# A nanobody against a DUF469 family protein

The target was a DUF469 family protein from Victivallales.

Target sequence: MKKRLRKKTHRGEYKELGFVLTATYEEKADMEALYAFVDQLTGKFDELGLDISGYFDFSDFDILVNTGSPNTDEAERRDQAIAFVKSLPGVTEVNASELVDAWHNDL

Starting nanobody, numbered sequentially along its chain: QVQLQESGGGLVQAGGSLRLSCTTSGFTSDNYIVSWFRQAPGEEREFVGAISVSRNIIYYADSVKGRFTISRDNAKNTFYLQMNSLKTEDTAVYYCAAHDPSLPFRLEYFYWGQGTQVTVSS

The predicted pose of the binder on its target:
């Protein structure tokens, strides 16, 4: 497979890793509270070099977390993200998948 | 300047489906949040859901979770609200709106479309 196609399809040296993260939390009072919660989470995840996509409602989220190109610290950053979410006030359940290929997986 | 226009409203029987579109223009960045609201007669505007333009983060009100889906067509600057399993309680004028998160989070700072009527008959 040529380099251009590997880059376009996120394969070979352009492979990215990710995991699914879900959480349940005390219901947010309004949209402002919900958006502030998401801003806090995305701010921390940005510090960890983690990109998120997925779904939030007022009492739970279900997101895909992309750790980026493979290196030696993806598992450490995953564990830090999990610990951070568990530390948030009102969070009652946190579940995370193993690291998988973010683009080519069975999830 | 930011402009939004809804389309796709109409009359549908309970249990049916309808897809609303919100065509946008004038965004000055990719950090806007595009939201759907609805307003039934005599009620306040109710949040339905939202999508962050830059982060692929989608938000849903609990009342529509599992029935409504928000999506985007980047090529057309269009946001969609797919409404399934419609109930008579979903009857309302539906609005799309955009918010620049660098501004205070108050509805007066949102850019609004003119609304499209959705009527669900029994």
């Amino acid at each position: 497979m040529k380099k251009r196609l590997r880059k376009k399809t996120h394969r070979g040296e352009y492979k990215e890793l990710g995991f699914v993260l879900t959480a349940t939390y005390e219901e947010k009072a309004d949209m402002e509270a919900l958006y502030a919660f998401v801003d806090q989470l995305t701010g921390k995840f940005d510090e960890l070099g983690l990109d998120i996509s997925g779904y939030f409602d007022f009492s739970d989220f279900d997101i895909l977390v992309n750790t980026g190109s493979p290196n030696t610290d993806e598992a450490e950053r995953r564990d830090q993200a999990i610990a951070f979410v568990k530390s948030l006030p009102g969070v009652t359940e946190v579940n995370a998948s193993e690291l998988v290929d973010a683009w080519h997986n069975d999830l | 300047q930011v402009q939004l226009q809804e389309s796709g409203g109409g009359l549908v029987q309970a249990g049916g489906s309808l897809r609303l579109s919100c065509t946008t223009s004038g965004f000055t960045s990719d950090n806007y949040i595009v939201s759907w609201f609805r307003q039934a007669p005599g009620e306040e505007r109710e949040f339905v859901g939202a999508i962050s333009v830059s982060r692929n983060i989608i938000y849903y009100a609990d009342s529509v979770k599992g029935r409504f889906t928000i999506s985007r067509d980047n090529a057309k600057n269009t946001f969609y609200l797919q409404m399934n399993s419609l109930k008579t309680e979903d009857t309302a004028v539906y609005y799309c709106a955009a918010h620049d998160p660098s501004l205070p989070f108050r509805l007066e700072y949102f850019y609004w479309g003119q609304g499209t009527q959705v009527t669900v008959s029994s």

None of these binders was made or assayed, so every structure and binding effect described here is a prediction.

## CDR2 beside the target's strand and helix

The first variant carried I57→W in the binder's CDR2, and its predicted binding was far weaker. Isoleucine had rested against I52 and F56 of a target strand, whereas with tryptophan the nanobody could not be placed reliably. The indole was probably too bulky for a space that suited a branched aliphatic group.

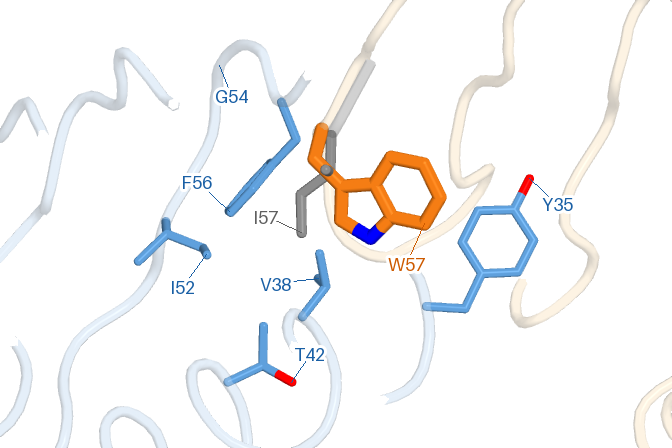
I57→W laid onto the earlier pose, with the old side chain gray, the new one orange and target residues, including I52 and F56, blue. The close-ups each come from a single predicted structure, whose polar contacts are dashed; only those that persist from model to model count as bonds in the text.

The double swap I57→Y/I58→M was strongly disfavored by the calculation. In the starting design, binder I58 had formed backbone hydrogen bonds with target G54 and F56 and leaned on Y55. The variant had no dependable binding mode. A ring at position 57 may again have crowded the site, although the methionine's share could not be separated.

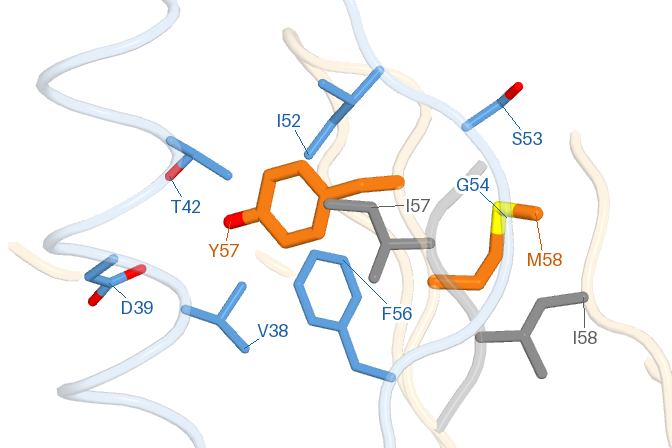
I57→Y/I58→M beside target I52, S53, G54 and F56.

With I57→V, predicted affinity was lower. Valine still met target I52 and F56, and binder F110 gained a contact with target M31. Being one carbon smaller, valine presumably filled the hydrophobic space less completely. Together with the tryptophan result, this suggested a narrow size preference.

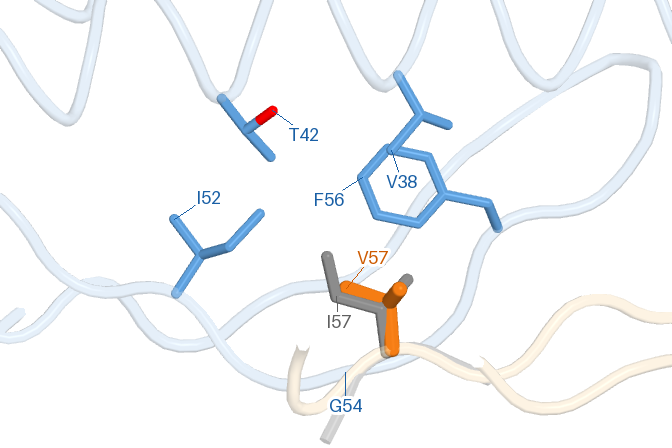
I57→V among target V38, T42, I52 and F56.

A50→V/R55→S, both in CDR2, was predicted to impair binding severely. Binder A50 had only grazed target Y35, while R55 had formed a salt bridge with D46 on the target helix. No convincing complex emerged for the variant. Serine could not supply the charge and valine needed more room than alanine, so either swap may have contributed.

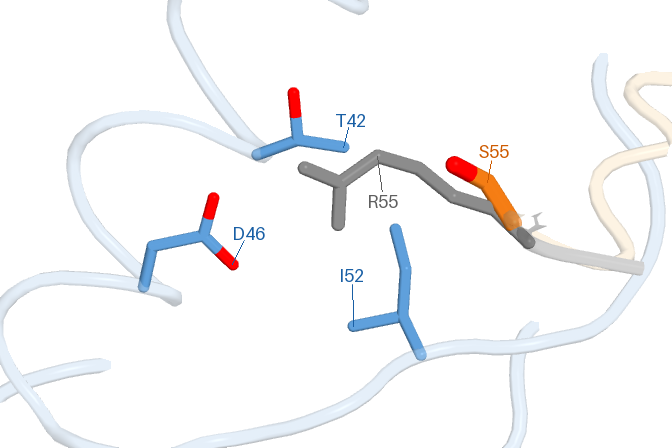
R55→S laid onto the earlier pose, near target T42, D46 and I52.

Predicted binding was also weaker after R55→K. Lysine preserved the salt bridge to target D46, so charge alone did not account for the preference. Arginine's flat guanidinium group may have offered the carboxylate better hydrogen-bond geometry. The starting design remained the current lead.

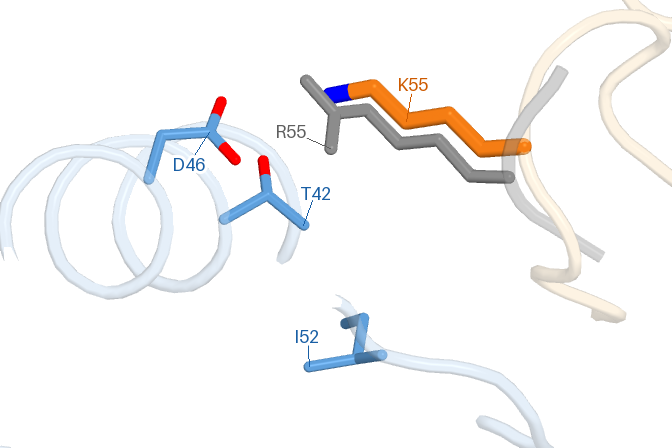
R55→K with target T42, D46 and I52.

## The helix face at target Y35 and the adjoining strand

I33→Y/F110→Y, spanning CDR1 and CDR3, was predicted to improve binding. Binder residue 33 lay against target Y35 before and after, but now presented an aromatic ring to it. F110 had lacked a consistent partner, and Y110 just brushed target M31; binder D62 also gained contact with target D57. Ring-to-ring packing was a plausible benefit, though neither swap was examined alone. Both were carried into the current lead.

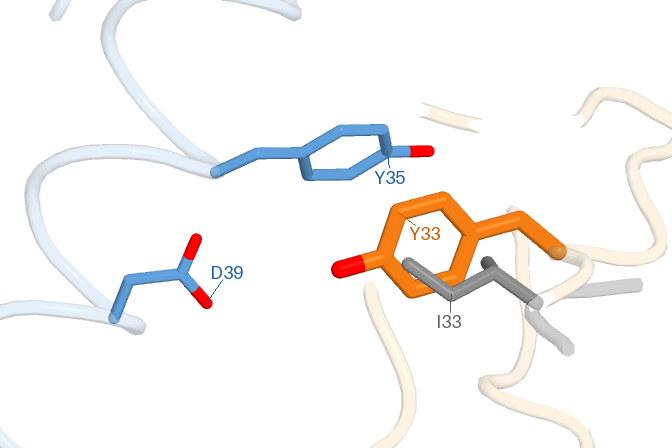
I33→Y next to target Y35 and D39.

For I58→V/F105→W, predicted affinity was much lower. Valine kept the backbone hydrogen bonds to target G54 and F56 and sat against Y55. In CDR3, F105 had touched target E32 and Y35, but tryptophan retained only E32. The larger ring may have fitted the helix poorly, yet a cost from valine could not be excluded.

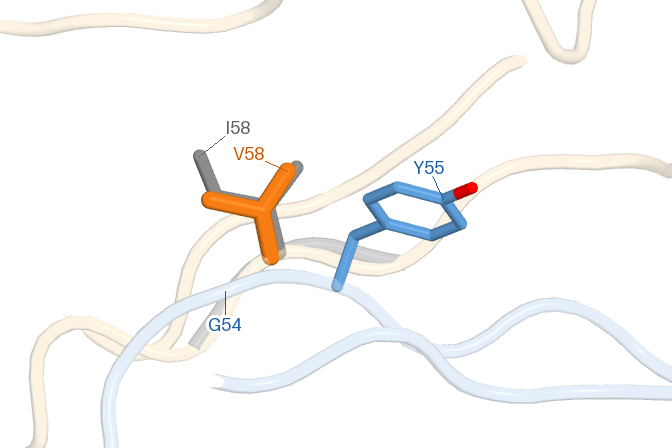
I58→V alongside target G54 and Y55.

R55→G/I57→Q was computed to be highly unfavorable. In the current lead, R55 had lain against target T42 and paired with D46, while I57 had nestled among target V38, I52 and F56. The variant found no reliable placement. Glycine removed the charged side chain and glutamine brought an amide to a nonpolar patch, both reasonable sources of a penalty.

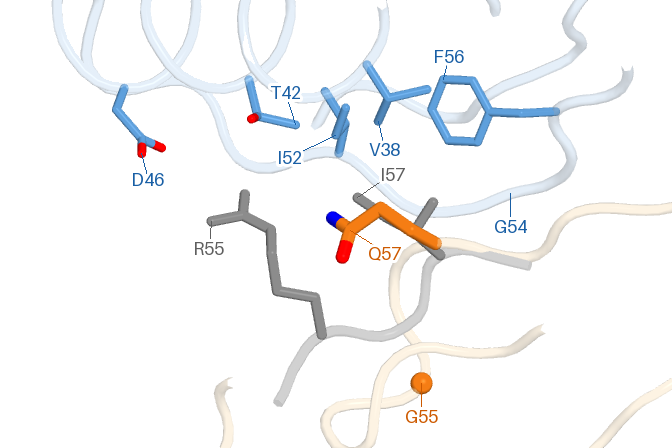
R55→G/I57→Q with target V38, T42, D46, I52 and F56.

The CDR3 swap F105→S left predicted binding about the same. Serine stayed in touch with target Y35 but gave up phenylalanine's contact with E32. The large ring had apparently added little net benefit at this part of the helix. The current lead kept F105.

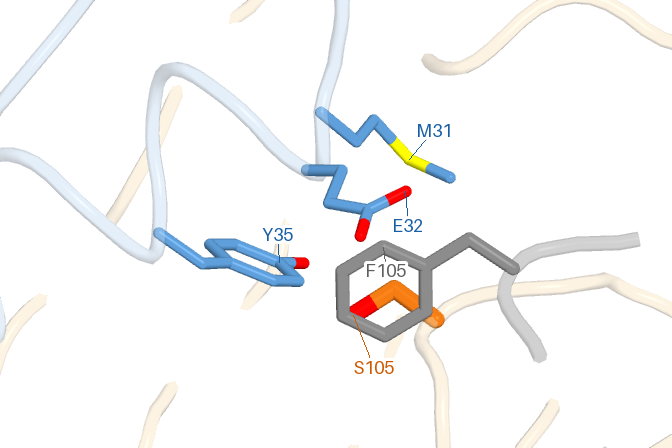
F105→S facing target M31, E32 and Y35.

In CDR2, N56→L made predicted binding much weaker. Asparagine had rested on target S53 while its backbone hydrogen-bonded to G54, and leucine only skimmed both. Farther along, binder D62 lost its contact with target D57 and its hydrogen bond to the F58 backbone. Asparagine tolerates turn conformations that are awkward for leucine, so the swap may have disturbed the loop's alignment with the strand.

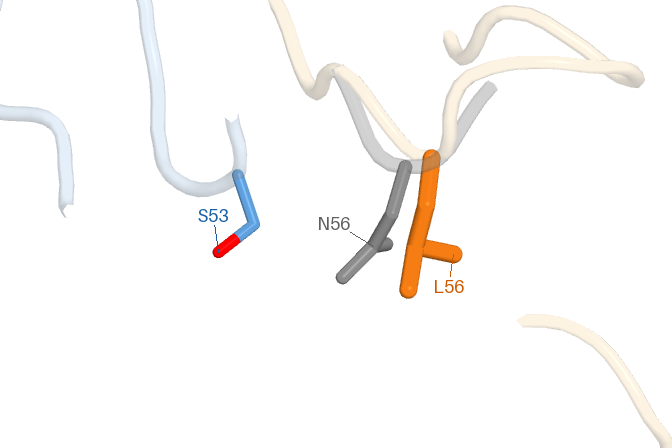
N56→L beside target S53.

Y33→F in CDR1 produced no appreciable change in predicted affinity. Phenylalanine kept the contact with target Y35 and also reached M31. Around it, binder Y59 traded target Y35 for M31, binder P101 picked up Y35, and binder F37 let go of M31. These exchanges may have roughly cancelled, and the swap was not adopted.

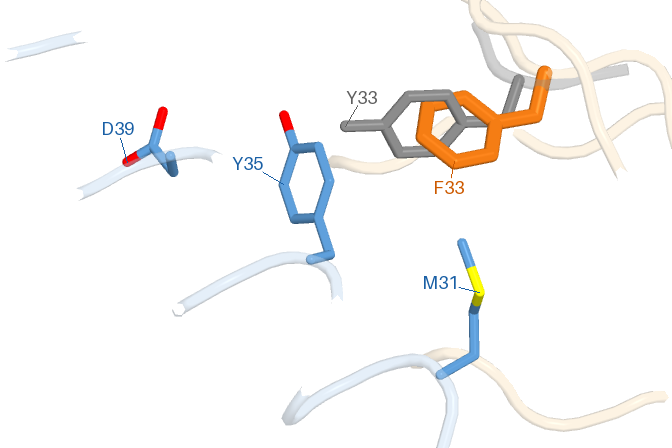
Y33→F near target M31, Y35 and D39.

The calculation favored F105→P. Proline met target E32 and Y35 just as phenylalanine had, and binder I57 lost its contact with target V38, so the contacts did not explain the gain. Proline's restricted backbone may have steadied CDR3 against the helix while still providing a small nonpolar surface. This variant became the current lead.

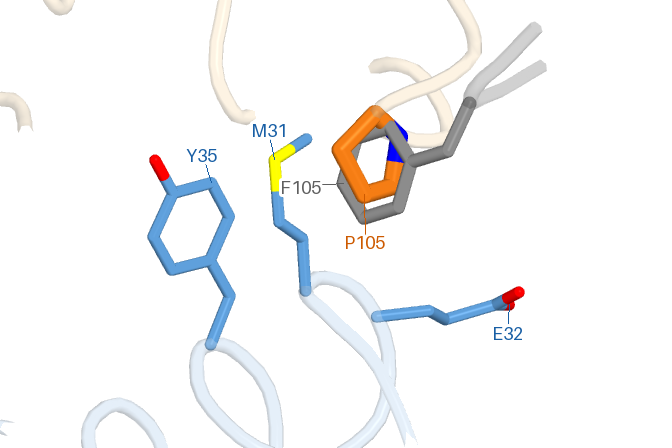
F105→P opposite target M31, E32 and Y35.

## Binder Y59 between helix and strand

Y59→G/Y110→F gave far lower predicted affinity. Y59 in CDR2 had spanned L34, Y35 and V38 of the target helix and F56 of the strand; glycine merely approached target G54 and F56. F110 lost the tyrosine's faint contacts with target M31 and Y35. The nanobody shifted, parting its F47 from target M31 and its I57 from target F56, and breaking its N56 backbone bond to G54. Removal of the Y59 ring seemed the likelier cause, though it was not isolated.

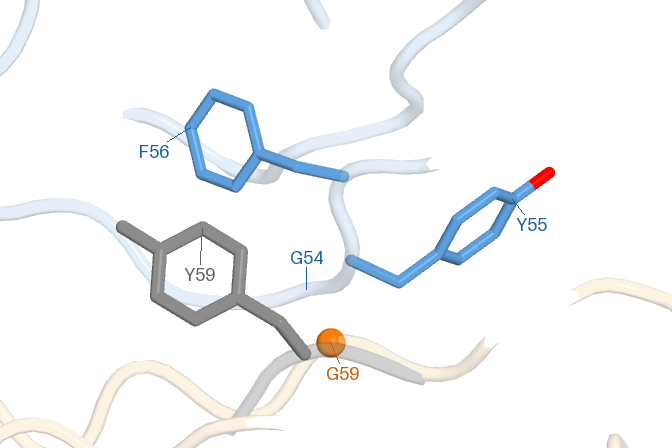
Y59→G, with the old binder laid onto the new pose, near target G54, Y55 and F56.

I58→L/Y59→N was likewise predicted to impair binding greatly. The nanobody moved, so that L58 met target L107 in place of the backbone pairing with G54 and F56, and N59 lay against target V20 and L64. Binder Y60 lost its backbone bond to target F56, and binder F47 left target F58. Separating binder D62 from the like-charged target E27 evidently did not compensate. The original arrangement may have depended on strand-favoring isoleucine, the broad tyrosine ring or both. The current lead was unchanged.

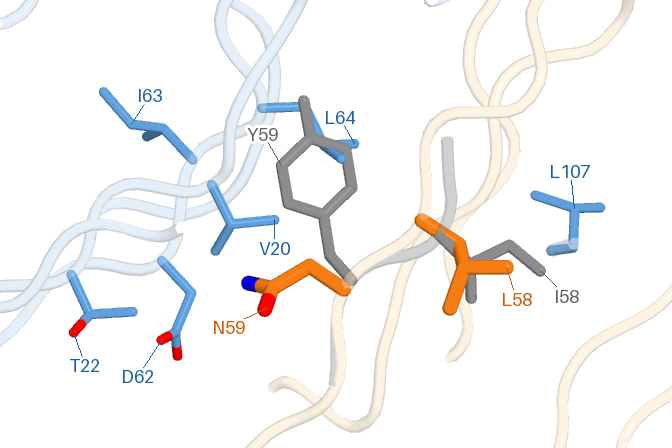
I58→L/Y59→N, with the old binder laid onto the new pose, near target V20, L64 and L107.

## The loops around target Y35

Y33→F, applied this time to the current lead containing P105, gave stronger predicted binding. Either ring lay against target Y35, so the contacts offered no explanation. The same swap had been neutral alongside F105, which suggested that the value of removing the hydroxyl depended on the CDR3 residue sharing this helix face. F33 was carried forward.

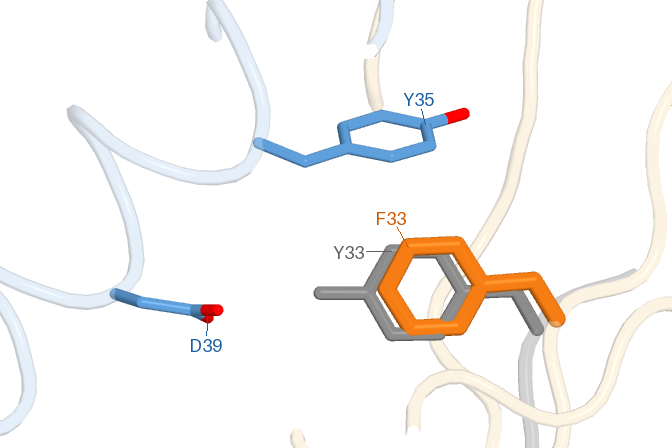
Y33→F with target Y35 and D39.

P105→N was heavily disfavored by the calculation. In the current lead, proline covered target M31, E32 and Y35, whereas asparagine reached only Y35. Serine had been limited to that same partner without cost relative to phenylalanine, so lost coverage was probably only part of the reason. Giving up proline's rigidity may also have mattered.

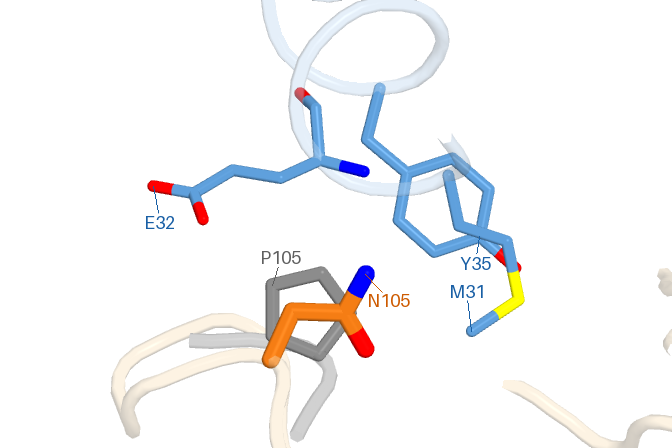
P105→N facing target M31, E32 and Y35.

Predicted affinity was far lower with A50→E in CDR2. Where alanine had scarcely reached target Y35, glutamate pressed against it and formed a hydrogen bond. However, binder F37 lost target M31, and binder P105 lost target E32 and Y35. The longer, charged side chain probably pushed the surfaces apart and was costly to remove from water. Alanine was retained.

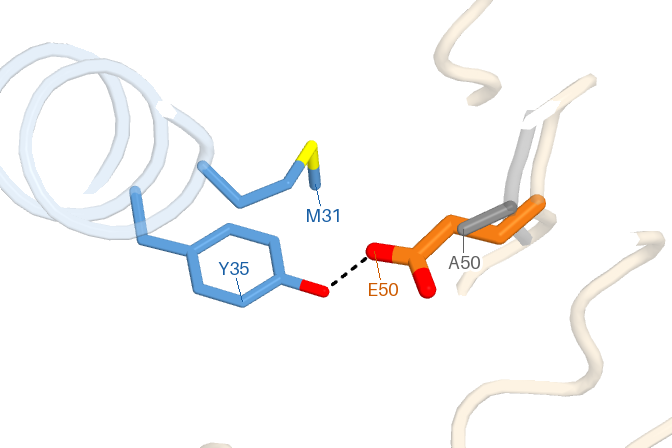
A50→E beside target M31 and Y35.

## The interface as a whole

The best design overall carried I33→F/F105→P/F110→Y. Its predicted binding was far stronger than that of the start, and its interface was modelled with confidence.

Final sequence: QVQLQESGGGLVQAGGSLRLSCTTSGFTSDNYFVSWFRQAPGEEREFVGAISVSRNIIYYADSVKGRFTISRDNAKNTFYLQMNSLKTEDTAVYYCAAHDPSLPPRLEYYYWGQGTQVTVSS

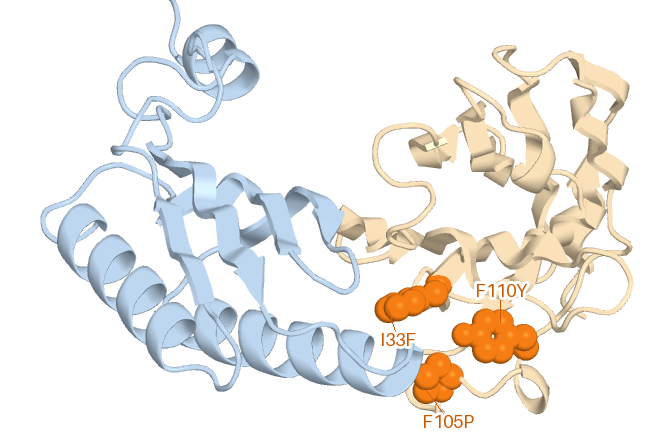
The final complex, with the target pale blue, the binder pale orange and side chains that differ from the start shown as orange spheres.

Along the target strand, the predictions favored backbone pairing of binder I58 and Y60, preceded by asparagine at 56 and by isoleucine at 57 against target I52 and F56. Binder Y59 linked helix and strand, and arginine at 55 was preferred over lysine opposite target D46. In the framework, which was never varied, F37 and F47 covered target M31, D62 hydrogen-bonded to target F58 and S59, and K65 paired with target D57 and D60.

Around target Y35, the predictions favored nonpolar binder residues: phenylalanine at 33, proline at 105 and a small alanine at 50. Y110 accompanied them, with its own contribution unresolved. The choices to avoid, by the same calculations, were a larger or smaller side chain at 57, leucine at 56, asparagine at 105, glutamate at 50, and combinations that replaced I58 or stripped away the R55 charge or the Y59 ring.